Mutating a nanobody against bacterial phosphoglycolate phosphatase

The target was a bacterial phosphoglycolate phosphatase, an enzyme that removes phosphate from 2-phosphoglycolate. Its site was largely helical, comprising a patch around His24, Leu25, Pro27 and Glu28, a charged stretch from Arg59 to Asp67, and a region from Leu71 to Arg80. All structures and binding outcomes were computed, not measured.

Target sequence: MNIIFDLDGTLIDSKPRLHQLFQHLVPESKLSFSEYWELKFAGHSNETIVSDRFGFNARAVTEFRRDWMALIESPSFLERDVNFTGMHEALDELKESARLYVCTARQFVNPVHVQLEALNLLGYFDEVMVTEQRNTKEFLIAQKVSNLTSHDWVVGDTGKDVQVGMALGVNTCAVLTGFMTADALSRYSPKIILESVIEFKL

Starting nanobody: QVQLQESGGGLVQAGGSLRLSCAASGSDTGGGITTWYRQAPGKQREWVATMFLSGSLRYASSVEGRFTLSRDNAKNTVYLQMNSLKPEDTAVYYCNLLDEFGDYWGQGTQVTVSS

Co-folded model of the target and the binder:
């Protein structure tokens, strides 16, 4: 059995990192952590928030996006991510019955490996796949994970992850630890929705 | 070891001008985001102005049109030119540098604007 995990919002909590960078790039913002994430859960992109709430014109939005991409995977920002409590125990259990993989839409391979090593997560995974803004998750998983069957799983926190699993013909688990609500995720028809990877049992 | 040194504060009459400097060592200001904050006694720290990584400049509404950011790459220094100063501008001014390796602060420089 193969289980392919997303990274951000699935295996690690990236929500503090995103809010903190937003506050640096929108220094007039007084949005608390919960206020920022309420907007994100309502489906607003950072670009929409800066244009609608903070009056960024098209040039300012473009420059915001450039600075975001330059800093969001930097060492100073990646160190702001935290483990979910109980994740190591959950992965220990799953590894007894499955081969585990990561597939993430990050820009750079090496920072993902450094971060997973620092969090003591790297050793659980047979492969760590990074799209690098040039491959789809579907393509990388099909290329790197041999013998995918309908018994295999994709586990992630977004509708995109559910779509990846459906395109590969595998089971889909959505988790509520990331960037979307249960209501939003249900529109993608995942096989199951769980509060966390920690509740995922074979 | 990144160090930030603010300078250029002082006492000035209302309507006057000062230029604050934030000189960096151990990091290049051109590779990061430089922000000025200020804090008056007993008040919360407030945002003044930011030079973004892209080169964009943004100012708090209370200082827009009066304050100007610039950078001298040869001196690795970001400047805050403060014109038409008001008593309300009286505060300790702090420089912050955010780059890919850290989030750094200077010790601050006092600006006092007399009426």
């Amino acid at each position: 059995m193969n289980i392919i995990f997303d990274l951000d919002g699935t295996l690690i909590d990236s929500k503090p990192r995103l809010h903190q960078l937003f506050q640096h790039l929108v220094p007039e913002s007084k949005l608390s952590f919960s206020e920022y994430w309420e907007l994100k859960f309502a489906g607003h992109s950072n670009e929409t928030i800066v244009s609608d709430r903070f009056g960024f014109n098209a040039r300012a939005v473009t420059e915001f996006r450039r600075d975001w991409m330059a800093l969001i995977e930097s060492p100073s920002f990646l160190e702001r991510d935290v483990n979910f409590t109980g994740m190591h125990e959950a992965l220990d259990e799953l590894k007894e019955s499955a081969r585990l993989y990561v597939c993430t839409a990050r820009q750079f391979v090496n920072p993902v490996h450094v971060q997973l090593e620092a969090l003591n997560l790297l050793g659980y995974f047979d492969e760590v796949m990074v799209t690098e803004q040039r491959n789809t998750k579907e393509f990388l998983i099909a290329q790197k994970v041999s013998n995918l069957t309908s018994h295999d799983w994709v586990v992630g926190d977004t509708g995109k992850d559910v779509q990846v699993g459906m395109a590969l013909g595998v089971n889909t688990c959505a988790v509520l630890t990331g960037f979307m609500t249960a209501d939003a995720l249900s529109r993608y028809s995942p096989k199951i929705i769980l509060e966390s990877v920690i509740e995922f049992k074979l | 070891q990144v160090q930030l040194q603010e300078s250029g504060g002082g006492l000035v009459q209302a309507g006057g001008s000062l230029r604050l400097s934030c000189a960096a060592s151990g990091s290049d200001t051109g590779g990061g985001i430089t922000t000025w904050y200020r804090q008056a006694p007993g008040k919360q720290r407030e945002w003044v102005a930011t030079m973004f990584l892209s080169g964009s400049l943004r100012y708090a509404s209370s200082v827009e049109g009066r304050f100007t950011l610039s950078r001298d790459n040869a001196k690795n220094t970001v400047y805050l030119q403060m014109n038409s100063l008001k008593p309300e501008d009286t505060a300790v001014y702090y420089c912050n540098l955010l780059d890919e390796f850290g989030d750094y602060w200077g010790q601050g420089t006092q600006v006092t604007v007399s009426s």

Residues are numbered sequentially along each chain, not by an antibody scheme. In the starting model, the binder's CDR2 loop reached the first two regions, while CDR3 lay against the target's His24, Ser76 and Phe77. Each mutant was compared with the parent sequence, meaning the best design up to that point.

The first mutant, Phe52Leu/Arg58Gln, had sharply reduced predicted binding. In CDR2, Phe52 had rested on the target's Leu25 and Pro27, while Arg58 had formed a salt bridge with Glu28 and leaned on the target's Phe56. The mutant could not be placed reliably. Losing the ring, the charge or both may have been responsible.

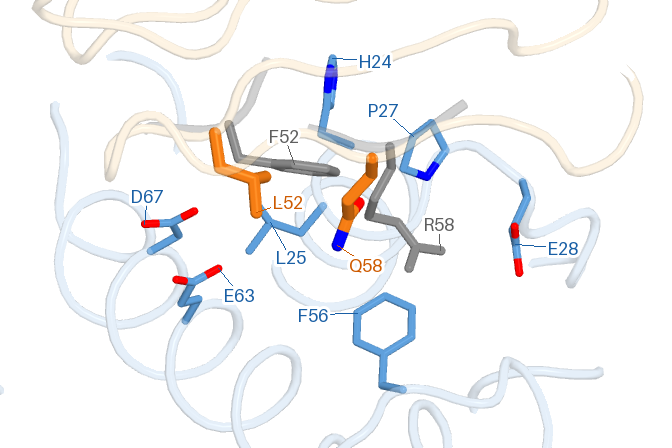
Phe52Leu/Arg58Gln near the target's Leu25, Pro27, Glu28 and Phe56, with old side chains gray, new ones orange and target residues blue. Each close-up shows one of several predicted models, with close polar atoms joined by dashes; some don't hold up in repeat predictions, and the text doesn't count them.

For Asp103Thr, in CDR3, the computed verdict was worse binding. Aspartate had only grazed the target's His24 and Arg80. Threonine hydrogen-bonded to Arg80, and the binder's Phe101 gained contact with Pro75. These gains do not explain the decline, although removing a negative charge near an arginine might.

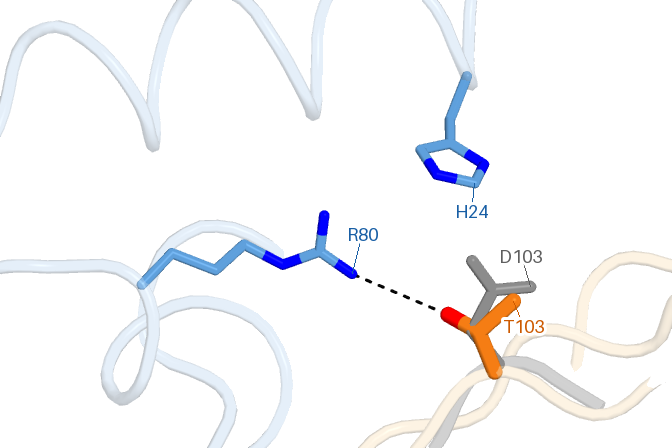
Asp103Thr beside the target's His24 and Arg80.

According to the model, Glu100Ala/Phe101Tyr enhanced recognition of the target. Alanine kept the hydrogen bonds to the target's Ser76, which used the binder's backbone and needed no glutamate side chain. Tyrosine settled against Pro75, whereas phenylalanine had only brushed Ser76. Aromatic rings often sit well on proline, but neither mutation was tested alone. Both were carried into the new parent sequence.

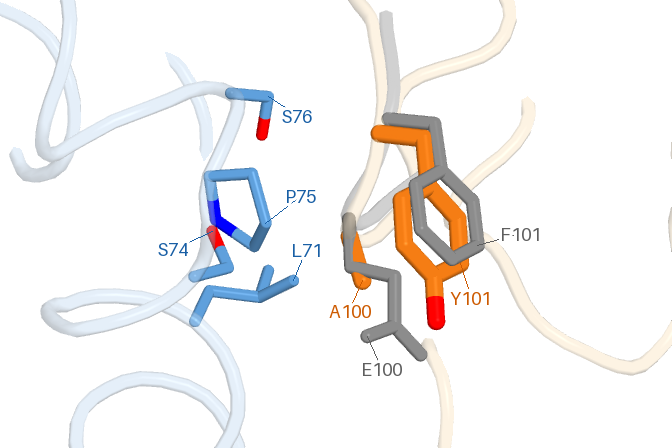
Glu100Ala/Phe101Tyr beside the target's Ser74, Pro75 and Ser76.

Ala100Asp was predicted to make the binder less potent. The backbone bonds to the target's Ser76 survived, and aspartate added contact with Ser74. Perhaps a charge here shed water without finding an oppositely charged partner, a cost that the earlier glutamate could also have paid.

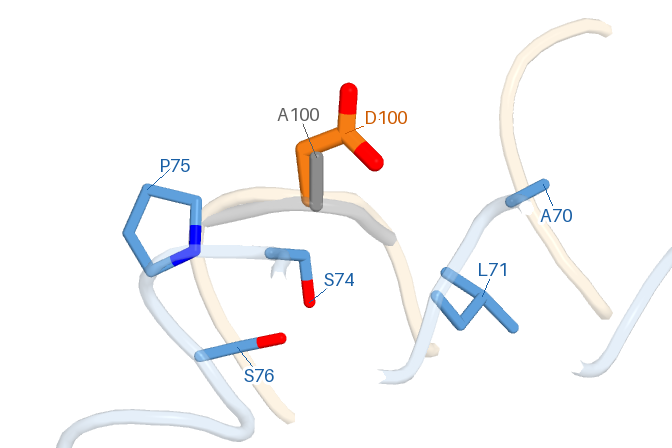
Ala100Asp near the target's Leu71, Ser74 and Ser76.

Relative to the parent sequence, Gly102Arg gave a poorer predicted binder. Arginine, like glycine, scarcely reached the target's Ser76. Next door, the binder's Asp103 lost a salt bridge to Arg80 that was present in the current parent sequence, suggesting a disturbance of CDR3.

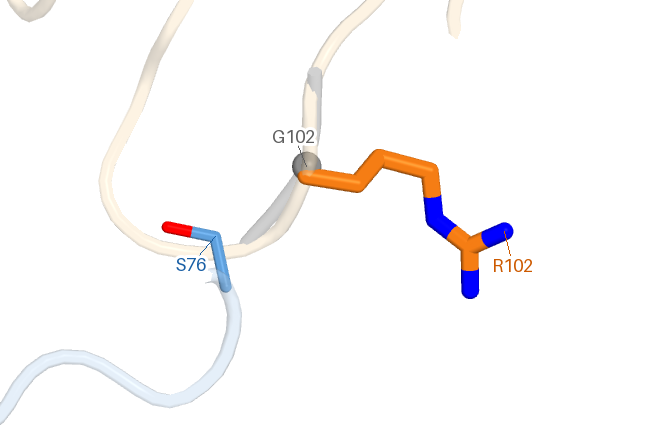
Gly102Arg beside the target's Ser76.

With Gly102Gln, the modelled association deteriorated. Contact with the target's Ser76 stayed marginal, so the contacts offered no explanation. Since a neutral side chain had also fared poorly, the loop may have depended on glycine's small size or its freedom to adopt unusual backbone angles.

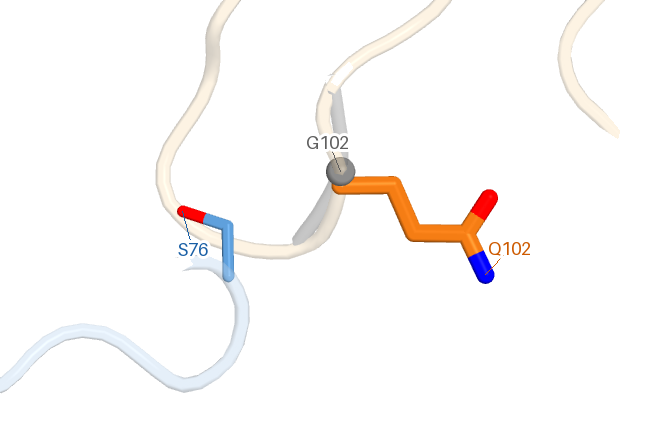
Gly102Gln beside the target's Ser76.

Predicted binding after Ser56Asp/Gly102Leu was greatly reduced. Ser56, in CDR2, had hydrogen-bonded to the target's Glu63, and Gly102 had lain at the edge of Ser76. No dependable arrangement of the complex emerged. Placing an acid beside a glutamate and replacing the glycine were both plausible causes.

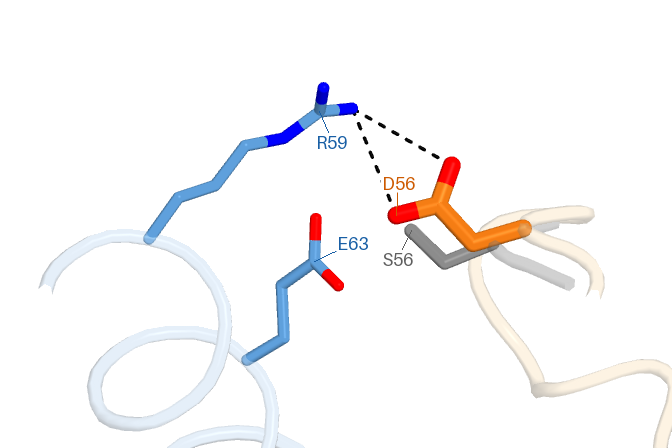
The Ser56Asp mutation of this mutant, near the target's Arg59 and Glu63.

The computed verdict on Ser54Asp was much worse binding. Serine had sat against the target's Glu63, so aspartate brought two negative charges close together. The binder's Ser56 also lost its hydrogen bond to Glu63. Repulsion probably unsettled this part of CDR2.

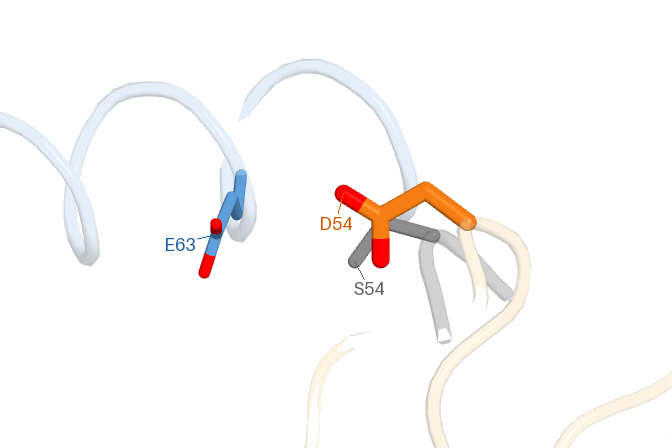
Ser54Asp beside the target's Glu63.

Ser56Asp on its own impaired recognition in the model. Aspartate formed a salt bridge with the target's Arg59, but replaced a hydrogen bond to Glu63 with a close approach of like charges. Farther away, the binder's Ala100 lost a backbone hydrogen bond to Ser76. The new salt bridge apparently could not repay these costs. The decline was milder than with Ser56Asp/Gly102Leu, suggesting that leucine had added a penalty of its own.

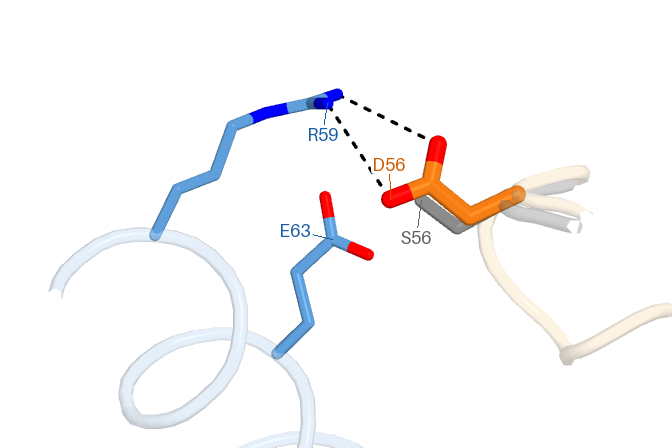
Ser56Asp near the target's Arg59 and Glu63.

Leu98Trp, in CDR3, was expected to render the binder far less potent. Leucine had nestled against the target's His24 and Phe77. Tryptophan kept these contacts and extended to Arg80, while the salt bridge between Arg80 and the binder's Asp103 disappeared. The large indole ring probably crowded a space suited to leucine.

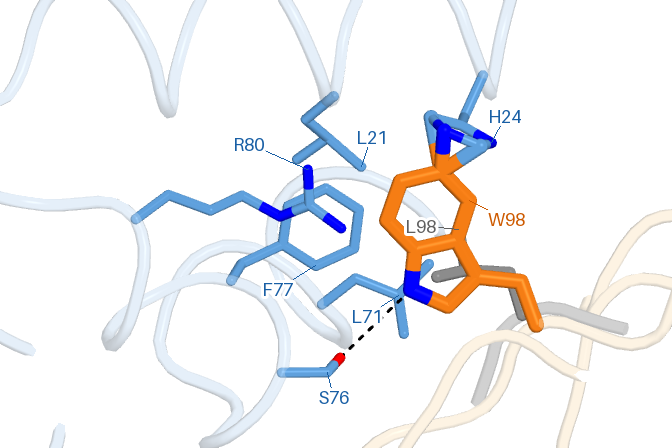
Leu98Trp among the target's His24, Phe77 and Arg80.

Asp103Thr, now made in the parent sequence carrying Ala100 and Tyr101, gave a poorer predicted binder. Here aspartate had hydrogen-bonded to the target's His24 and paired with Arg80, whereas threonine hardly met either. The binder's Ser54 gained a backbone hydrogen bond to Asp67, apparently too little to compensate. The results in both backgrounds suggested a preference for the carboxylate.

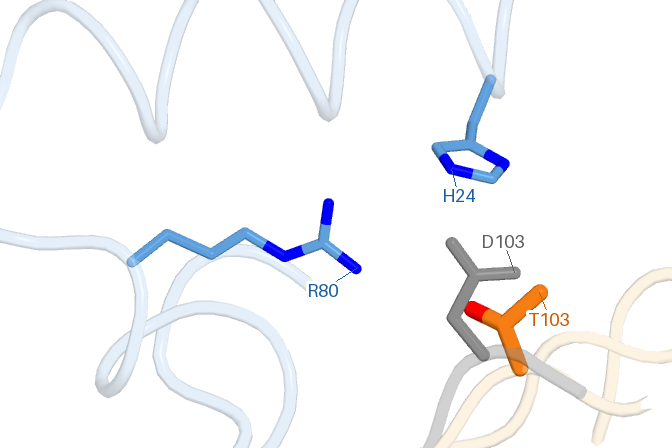
Asp103Thr beside the target's His24 and Arg80.

With Ala100Val/Tyr101Leu, the modelled association seemed to hold. Valine kept the backbone bonds to the target's Ser76 and added contact with Ser74. Leucine only skimmed Pro75 and Ser76, and the binder's Leu53 lost contact with Leu71. Gains and losses may have cancelled, or both positions may tolerate nonpolar replacements. The parent sequence was retained.

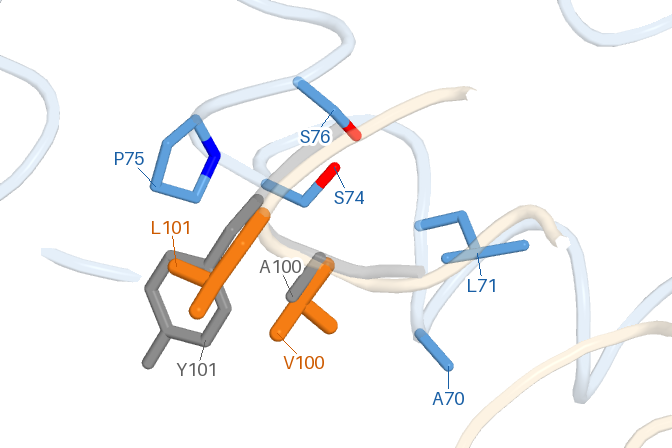
Ala100Val/Tyr101Leu beside the target's Ser74, Pro75 and Ser76.

Predicted binding after Phe52Tyr was improved. The ring stayed against the target's Leu25 and gained a hydrogen bond to that residue's backbone, presumably through the added hydroxyl. It gave up contact with Pro27, which the binder's Thr35 and Tyr37 took over. The salt bridge from the binder's Asp103 to Arg80 was lost, so that pairing was evidently dispensable here. Tyr52 joined the parent sequence.

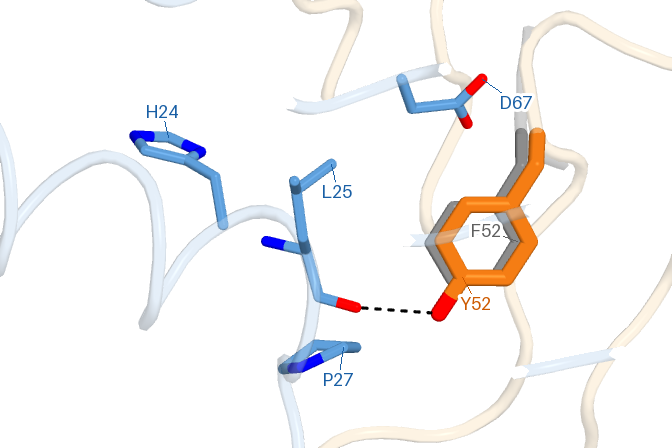
Phe52Tyr near the target's His24, Leu25, Pro27 and Asp67.

For Leu53Phe/Ser54Glu, the computed verdict was worse binding. Phenylalanine touched the target's Asp67 and Leu71 but lacked the backbone hydrogen bond that Leu53 had made to Asp67. Where serine had been only loosely near Glu63 and Arg66, glutamate formed a salt bridge with Arg66, and the binder's Asp103 regained its bridge to Arg80. The lost backbone bond or the extra acid near Glu63 may have outweighed these gains, but the two mutations were not separated.

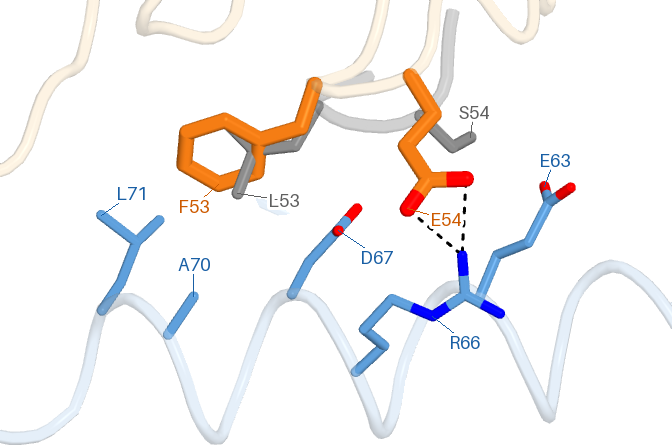
Leu53Phe/Ser54Glu near the target's Glu63, Arg66, Asp67 and Leu71.

According to the model, Ser56Phe enhanced recognition. In this parent sequence, serine made only glancing contact with the target's Arg59 and Glu63. Phenylalanine lay across Arg59, Ala60 and Glu63, and the binder's Tyr52 gained contact with Asp67. Long charged side chains have hydrocarbon stems, and the ring probably covered these without the repulsion that aspartate had brought. The mutation was carried forward.

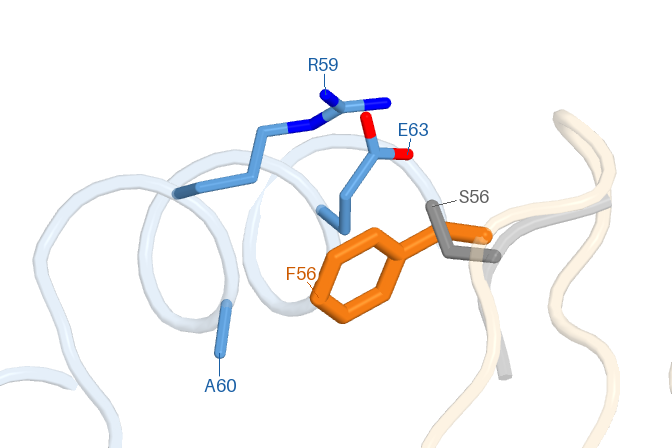
Ser56Phe against the target's Arg59, Ala60 and Glu63.

Ser54Gln was predicted to leave the binder about equally potent. Serine's hydrogen bond to the target's Glu63, present in this parent sequence, gave way to contact between glutamine and Arg66, and the binder's Leu53 gained contact with Leu71. Tolerance of this larger, neutral residue suggested that charge, more than size, had been the difficulty at position 54. Serine was retained.

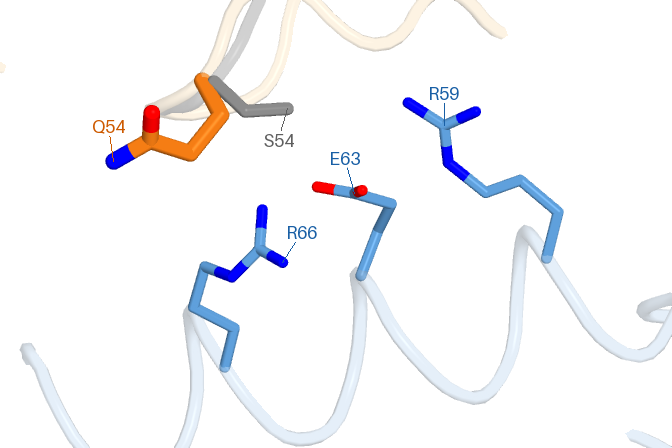
Ser54Gln near the target's Arg59, Glu63 and Arg66.

The best design overall was Phe52Tyr/Ser56Phe/Glu100Ala/Phe101Tyr. Its predicted binding was far better than that of the starting nanobody, and its interface was modelled with confidence.

Final sequence: QVQLQESGGGLVQAGGSLRLSCAASGSDTGGGITTWYRQAPGKQREWVATMYLSGFLRYASSVEGRFTLSRDNAKNTVYLQMNSLKPEDTAVYYCNLLDAYGDYWGQGTQVTVSS

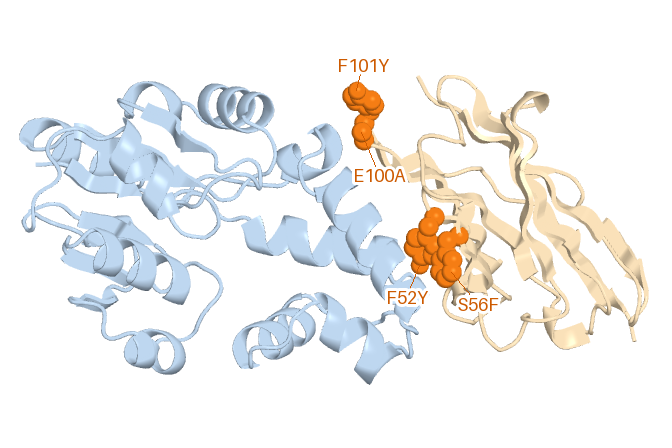
The final complex, with the target pale blue, the binder pale orange and the side chains that differ from the start as orange spheres.

For this target, the predictions favored aromatic and neutral residues at binder positions 52 to 56: tyrosine at 52 to bond with the target's Leu25 backbone, phenylalanine at 56 to cover Arg59, Ala60 and Glu63, and serine or glutamine at 54. Leu53 against the target's Asp67 and Arg58 against Glu28 also carried the modelled interface, although neither was mutated alone. Thr35, Tyr37 and Trp47 of the binder rested on Pro27.

In CDR3, the predictions favored leucine at 98 against the target's His24, Leu71 and Phe77, with the backbone of binder residues 99 and 100 bonding to Ser76. They supported a small nonpolar residue at 100, tyrosine at 101 against Pro75 (though leucine was tolerated alongside Val100), glycine at 102, and aspartate at 103 near His24 and Arg80. They disfavored acids at 54 and 56 beside the target's Glu63, aspartate at 100, tryptophan at 98 and every replacement tried for Gly102, and a new salt bridge was no guarantee of better predicted binding.